Fitting a nanobody to the surface of RadC

This site on the Sphingomonas DNA repair protein RadC poses a mixed chemical problem. A binder must satisfy the backbone hydrogen bonds of an open strand edge, cover hydrophobic side chains, and accommodate the charged residues around them.

The target sequence is: MDYLTFDLRSETNETFRSLYLNARHELLAQDTTAKGTIDAAPFLPREIIGRALEIGATAIIVAHNHPSGDPSPSARDLECTRLLARLCHDLDISFLDHVIVGRGSFVSLRREGALE

The starting nanobody is: EVQLQASGGGLVQAGGSLRLSCAASRSLLSLHGLGWYRQAPGKQRELVASIISNVLIIYPDSVKGRFAISRDNAENTVYLQMNSLKPEDTAVYYCNTLTLSGRDFWGQGTQVTVSS

This is the structural model for those sequences.
Amino acid sequence: MDYLTFDLRSETNETFRSLYLNARHELLAQDTTAKGTIDAAPFLPREIIGRALEIGATAIIVAHNHPSGDPSPSARDLECTRLLARLCHDLDISFLDHVIVGRGSFVSLRREGALE
Amino acid sequence: EVQLQASGGGLVQAGGSLRLSCAASRSLLSLHGLGWYRQAPGKQRELVASIISNVLIIYPDSVKGRFAISRDNAENTVYLQMNSLKPEDTAVYYCNTLTLSGRDFWGQGTQVTVSS
Repeated sequence: MDYLTFDLRSETNETFRSLYLNARHELLAQDTTAKGTIDAAPFLPREIIGRALEIGATAIIVAHNHPSGDPSPSARDLECTRLLARLCHDLDISFLDHVIVGRGSFVSLRREGALE
Repeated sequence: EVQLQASGGGLVQAGGSLRLSCAASRSLLSLHGLGWYRQAPGKQRELVASIISNVLIIYPDSVKGRFAISRDNAENTVYLQMNSLKPEDTAVYYCNTLTLSGRDFWGQGTQVTVSS
């Protein structure tokens, strides 16, 4: 399967997906974490990095929804993403994007320049 | 710099199908995001379909199950298969790419008109 359809709009809580890829950007594995609060940052960089190393992934993309429908990143989204991107860089893992899905639209943090 | 050329629009009766094509001026494998957007008169441009990093496909509910985005790497072409067309799908359709440097490039639009 070359593609995953990402449909987090129906979730009442923040739901995160981590996609682990090889160097050709082919999907090796995915993880999904659902959280019970809208204020919590549901992904943990150390867990994502640990999983990537177990799998032998060389690239990662993460995605989550905002139940509000507004895909704008929170301050915590940005902080956690920058940490994850920095850890990936230091470990020679390509951190490709963090995609935030809202109602009818999404924000790519790569497009926003937030992964530097 | 990425140049995009969209084609395949036209007039079709409700319930019909169209396939849009978007030729890219460089390898799709060098691009991060590929997408289709549409804009009806008097409305804001809206997402129709996106592929990010070859693995994440996003559709809004308004087209989910009816439209399918795909790509042909050998032809450097992105497609949008539109089935079960409705008059509310009438719009100018634009293709878009997102590079890993975070820049968007847009093609000229192609008109799709769905008659009742």

All structures and binding changes here come from computation, not experiment. Numbering runs sequentially along each chain rather than by an antibody scheme, and residues belong to the binder unless marked as the target's. Each variant is made from, and compared with, the best design so far.

The first swap, L98Y, changes a CDR3 leucine that rests against target R111. With it, the binder is predicted to bind RadC more avidly, and the swap is kept. The tyrosine still meets target R111 and adds packing and a hydrogen bond with target S108, while Y37 and N96 gain hydrogen bonds to that arginine. The ring probably fills this space better.

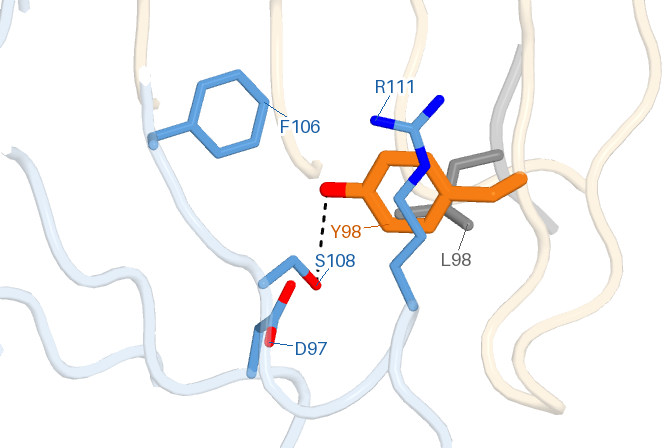
L98Y is shown with the old side chain gray, the new one orange, and target D97, F106, S108 and R111 blue. The close-ups each come from a single predicted structure, whose polar contacts are dashed; some don't hold up in repeat predictions, and the text doesn't count them.

I58W enlarges a CDR2 isoleucine that touches target F106. Predicted recognition is poorer, so isoleucine stays. Tryptophan spreads across target F6, R9 and G104 to F106, but V55 loses target L21 and L56 loses target V99. Its bulk may displace its neighbours.

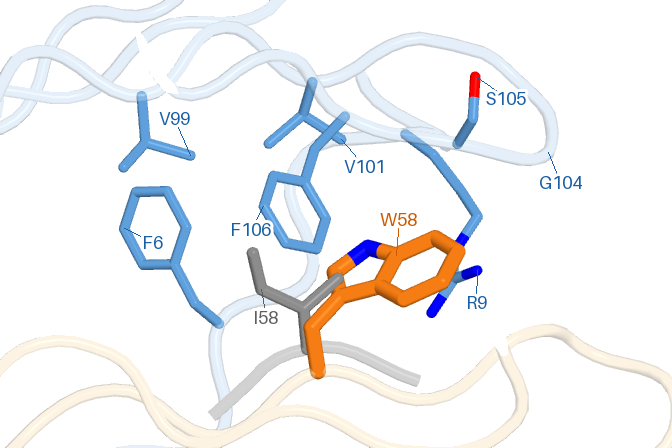
I58W is shown with target F6, R9 and F106.

L56Q replaces a CDR2 leucine lying against target F6 and V99. It yields a binder expected to grip far less firmly, and is dropped. Glutamine keeps both contacts and adds target L19, so the likely cost is burying a polar amide among hydrophobic groups.

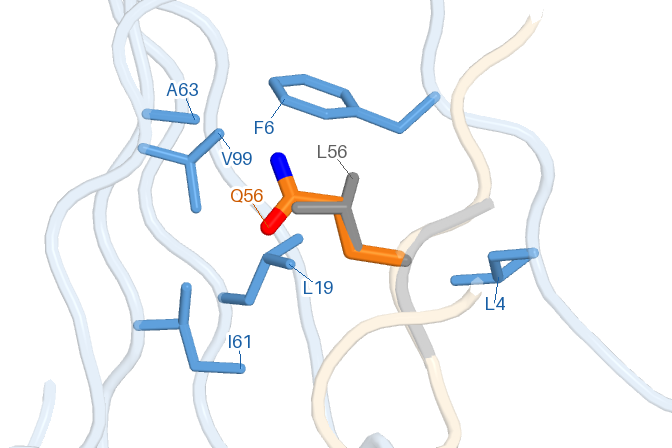
L56Q is shown with target F6, L19 and V99.

The next variant combines I51V and S53K in CDR2 with L100Y in CDR3. Beforehand, I51 touches target Y3, S53 hydrogen-bonds to target H25, and L100 meets target L96 and R110. The binder is predicted to bind less avidly, and the set is discarded. V51 has no stable contact, K53 lies against target H25 and I61, and Y100 loses target L96. Any of these could be responsible.

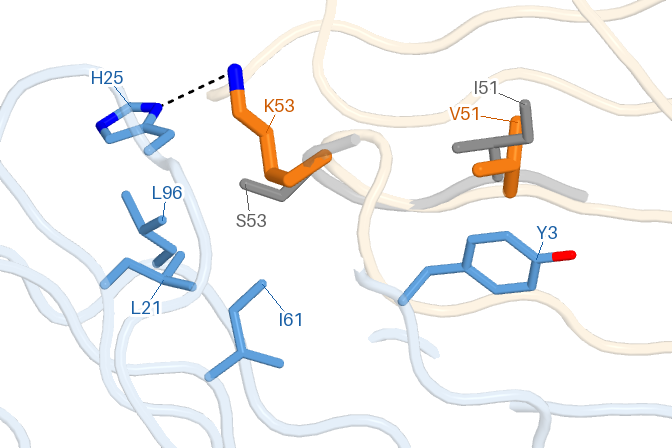
S53K and I51V are shown with target Y3, H25 and I61.

D104E lengthens a CDR3 aspartate that forms a salt bridge with target R111. Predicted recognition is about the same, and aspartate stays. Glutamate makes the same bridge, presumably because the flexible arginine accommodates either length.

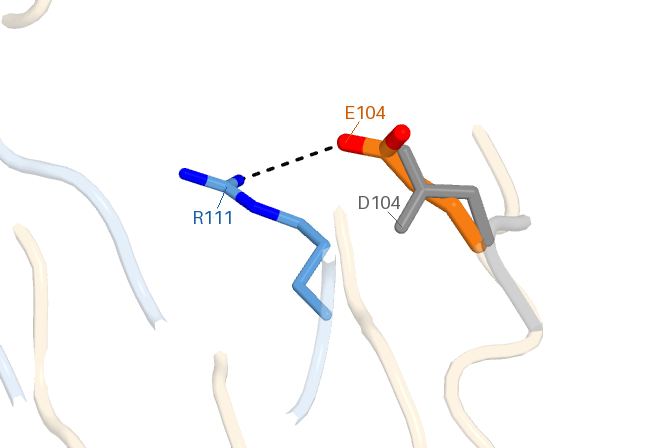
D104E is shown with target R111.

I58F puts a ring where isoleucine meets target F106. The modelled grip is less firm, so the swap is dropped. Phenylalanine adds target V101, G104 and S105, but, as with tryptophan, V55 leaves target L21 and Y98 loses its hydrogen bond. Touching more residues need not mean fitting better.

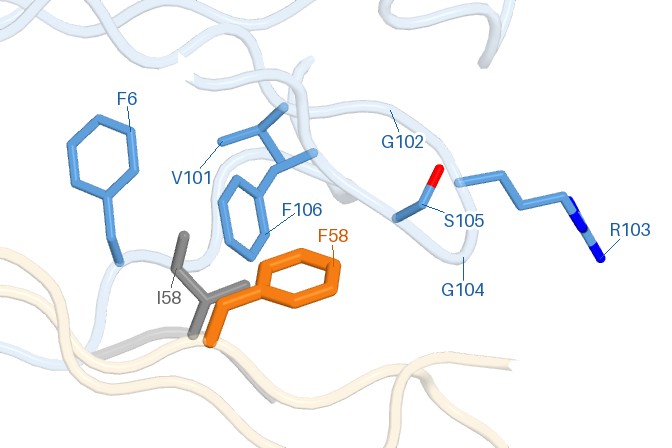
I58F is shown with target V101, G104, S105 and F106.

I51Y, L100T and G102L come together. I51 contacts target Y3, L100 contacts target L96 and R110, and G102 in CDR3 grazes target R110 and R111. Binding is predicted to be far less avid, and none is kept. The variant cannot be placed reliably on RadC, so contacts offer no explanation.

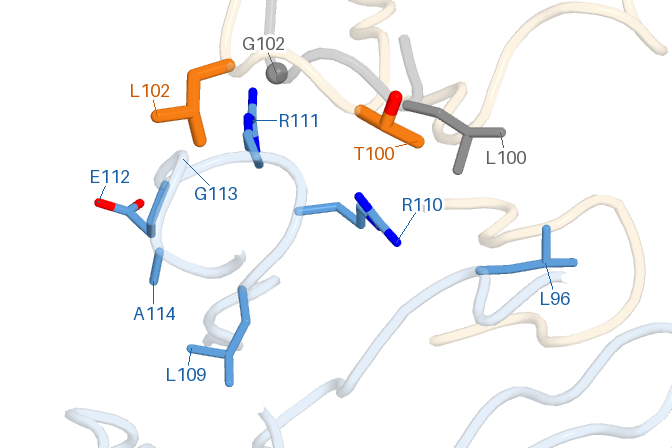
G102L and L100T, overlaid on the earlier design's pose, are shown with target L96, R110 and R111.

L56I, Y98E and L100V alter residues that touch, respectively, target F6 and V99, target S108 and R111, and target L96 and R110. Computed recognition is far poorer, and the set is dropped. I56 trades target V99 for target I61, E98 forms a salt bridge with target R111 but leaves target S108, and V100 exchanges its packing for a backbone hydrogen bond. The new polar contacts apparently cannot repay the lost packing.

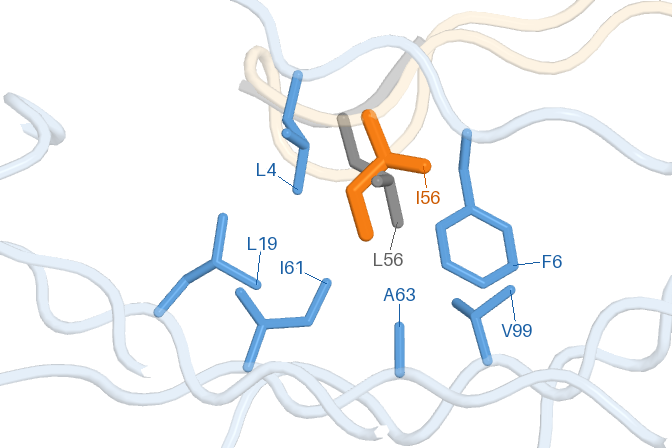
L56I is shown with target F6, I61 and V99.

Y98A removes the ring lying against target S108 and R111. It yields a binder expected to grip far less firmly, so tyrosine stays. Alanine reaches only target R111, which loses its hydrogen bond from Y37 and packing from D104. The ring may both fill space and position that arginine.

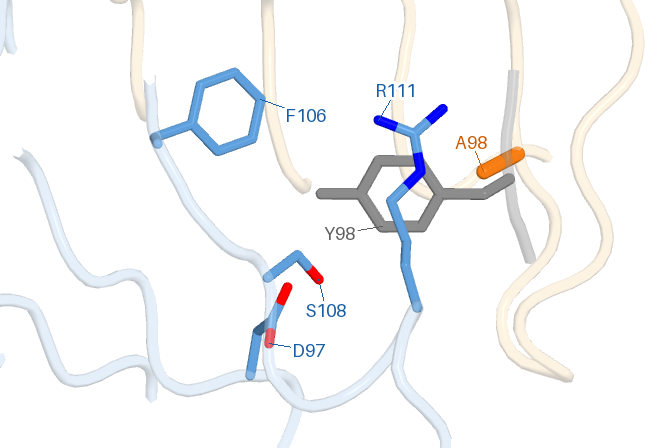
Y98A is shown with target F106, S108 and R111.

G33E, at a CDR1 glycine without a lasting contact, joins Y98L and L100I, at the residues covering target S108, R111, L96 and R110. The binder is expected to bind far less avidly, and the set is discarded. E33 pairs with target R111, but L98 loses target S108 and I100 makes only a backbone hydrogen bond to target R110. Again, an added salt bridge seems not to offset thinner packing.

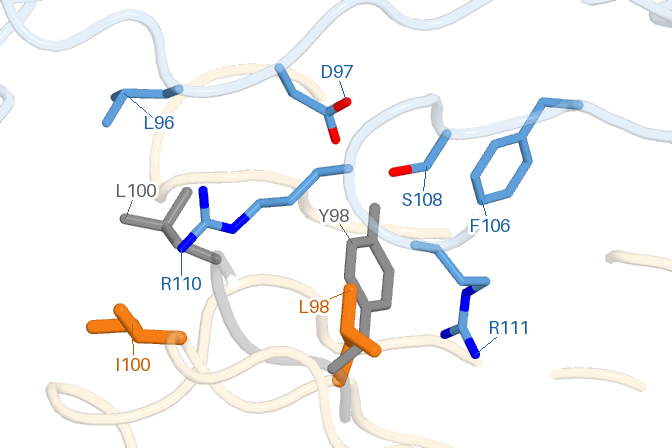
Y98L and L100I are shown with target L96, S108, R110 and R111.

I51M, N54G and Y98F follow. In CDR2, I51 touches target Y3 and N54 hydrogen-bonds to it, while Y98 in CDR3 hydrogen-bonds to target S108. Predicted recognition is better, and all three swaps enter the best design so far. M51 has no stable contact, G54 only brushes target D2 and Y3, and F98 sits against target F106, S108 and R111. L56, I58 and Y59 gain target L4, L8 and T5, respectively. CDR2 may settle closer to the strand edge, though no single swap can take the credit.

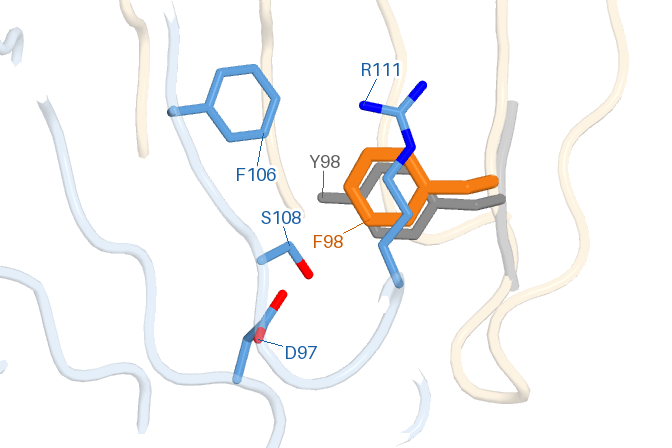
Y98F is shown with target F106, S108 and R111.

S53L enlarges a serine that now only skims target H25, I61 and L96. The modelled grip is less firm, and serine stays. Leucine presses on target I61 and L96, but H32 loses the latter, and Y37 and N96 lose their bonds to target R111. As perhaps with lysine, a larger residue here may disturb the fit.

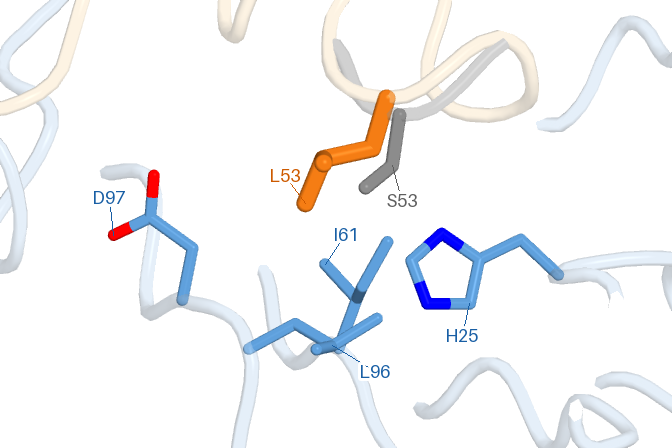
S53L is shown with target H25, I61 and L96.

S53G, I58F and F98L change that same serine, the isoleucine on target L8 and F106, and the ring on target F106, S108 and R111. The binder is predicted to bind far less avidly, so none is kept. G53 makes only glancing contacts, F58 shifts from target L8 toward target R9, and L98 retains only target R111. Y59 and P60 also lose packing, suggesting a loosened strand edge.

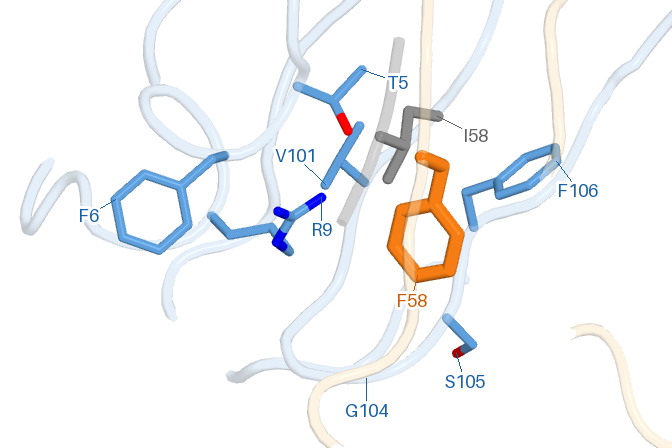
I58F is shown with target T5, R9 and F106.

H32L, I58F and L100F are tried together. H32 in CDR1 touches target L96 and hydrogen-bonds to target D97, I58 meets target L8 and F106, and L100 meets target L96 and R110. Computed recognition is far poorer, and the set is dropped. L32 cannot make the hydrogen bond, F58 moves off both former partners, and F100 loses target R110. Each loss may contribute.

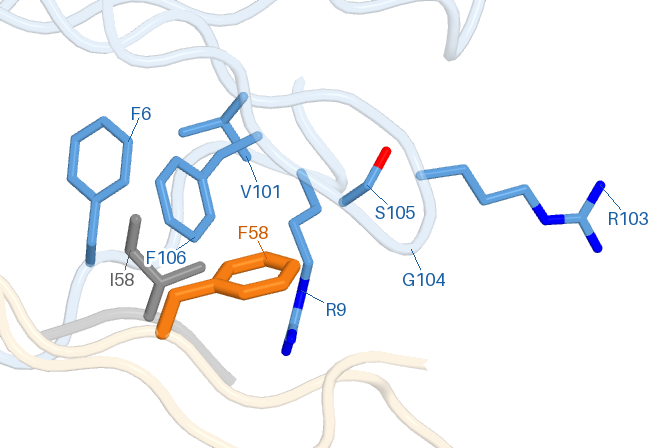
I58F is shown with target R9, V101, G104 and S105.

F98L alone replaces the ring against target F106, S108 and R111. It yields a binder expected to grip less firmly, so phenylalanine stays. Leucine touches only target R111, whose hydrogen bonds from Y37 and N96 disappear. This mirrors the first variant and suggests that an aromatic ring helps even without a hydroxyl.

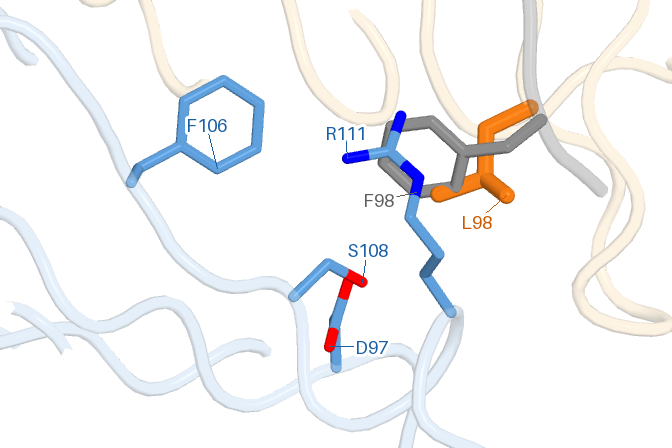
F98L is shown with target F106, S108 and R111.

M51I, at a residue with no stable contact, joins I58F and F98L, at residues that both touch target F106. Binding is predicted to be far less avid, and the set is discarded. I51 gains no partner, F58 and P60 lose target L8, and L98 again keeps only target R111. The drop exceeds that of F98L alone, plausibly because I58F adds its own cost.

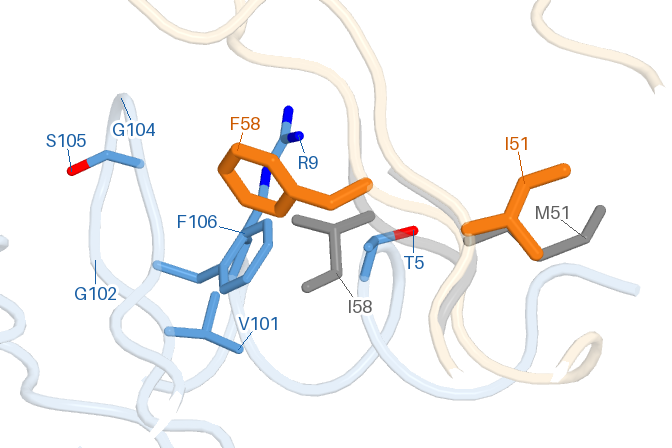
I58F and M51I are shown with target R9, V101, S105 and F106.

D104Q removes the charge that pairs with target R111. Predicted recognition is essentially intact, though with no gain, so aspartate stays. Glutamine still lies against the arginine without a salt bridge, suggesting that this charge pair contributes little.

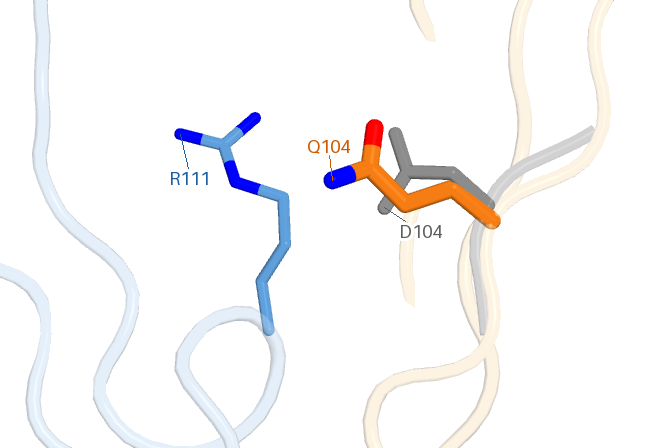
D104Q is shown with target R111.

S50F enlarges a CDR2 serine beside target F106. The modelled grip is less firm, and serine stays. The new ring contacts target F106, but I52 and F98 both lose it, so the swap probably crowds out better packing.

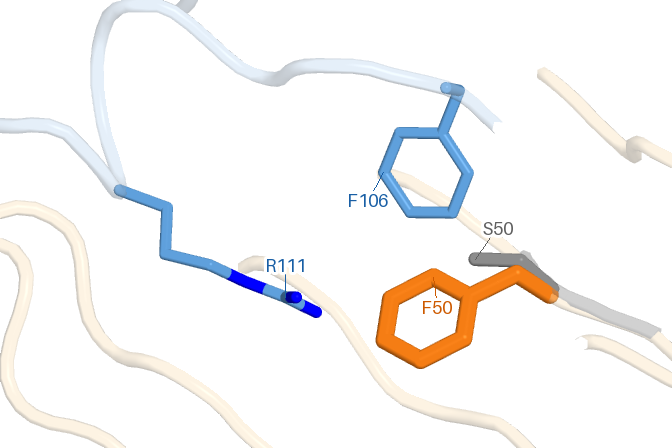
S50F is shown with target F106 and R111.

The best design overall carries I51M, N54G and L98F. It has a confidently modelled interface and is predicted to bind far better than the start. Its sequence is: EVQLQASGGGLVQAGGSLRLSCAASRSLLSLHGLGWYRQAPGKQRELVASMISGVLIIYPDSVKGRFAISRDNAENTVYLQMNSLKPEDTAVYYCNTFTLSGRDFWGQGTQVTVSS

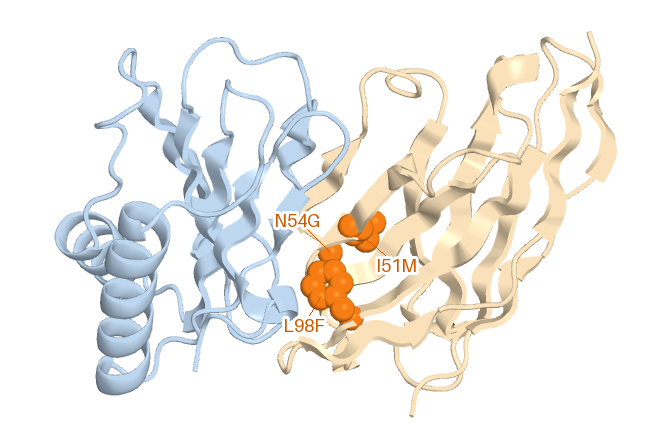
The final complex shows the target pale blue and the binder pale orange, with side chains that differ from the start as orange spheres.

The predictions favor a binder whose CDR2 backbone, at V55, I57 and Y59, pairs with target L4, F6 and L8. Along that strand, they favor hydrophobic leucine over glutamine at 56, isoleucine over aromatics at 58, and small serines over bulky residues at 50 and 53. Position 98 does best with an aromatic ring facing target F106, S108 and R111. H32 and L100 seem worth retaining, as do M51 and G54, although these positions were changed only in combinations. Position 104 tolerates aspartate, glutamate or glutamine. Above all, the predictions argue against burying polar groups in the hydrophobic patch, trading packing for salt bridges, and adding bulk that displaces neighbouring contacts.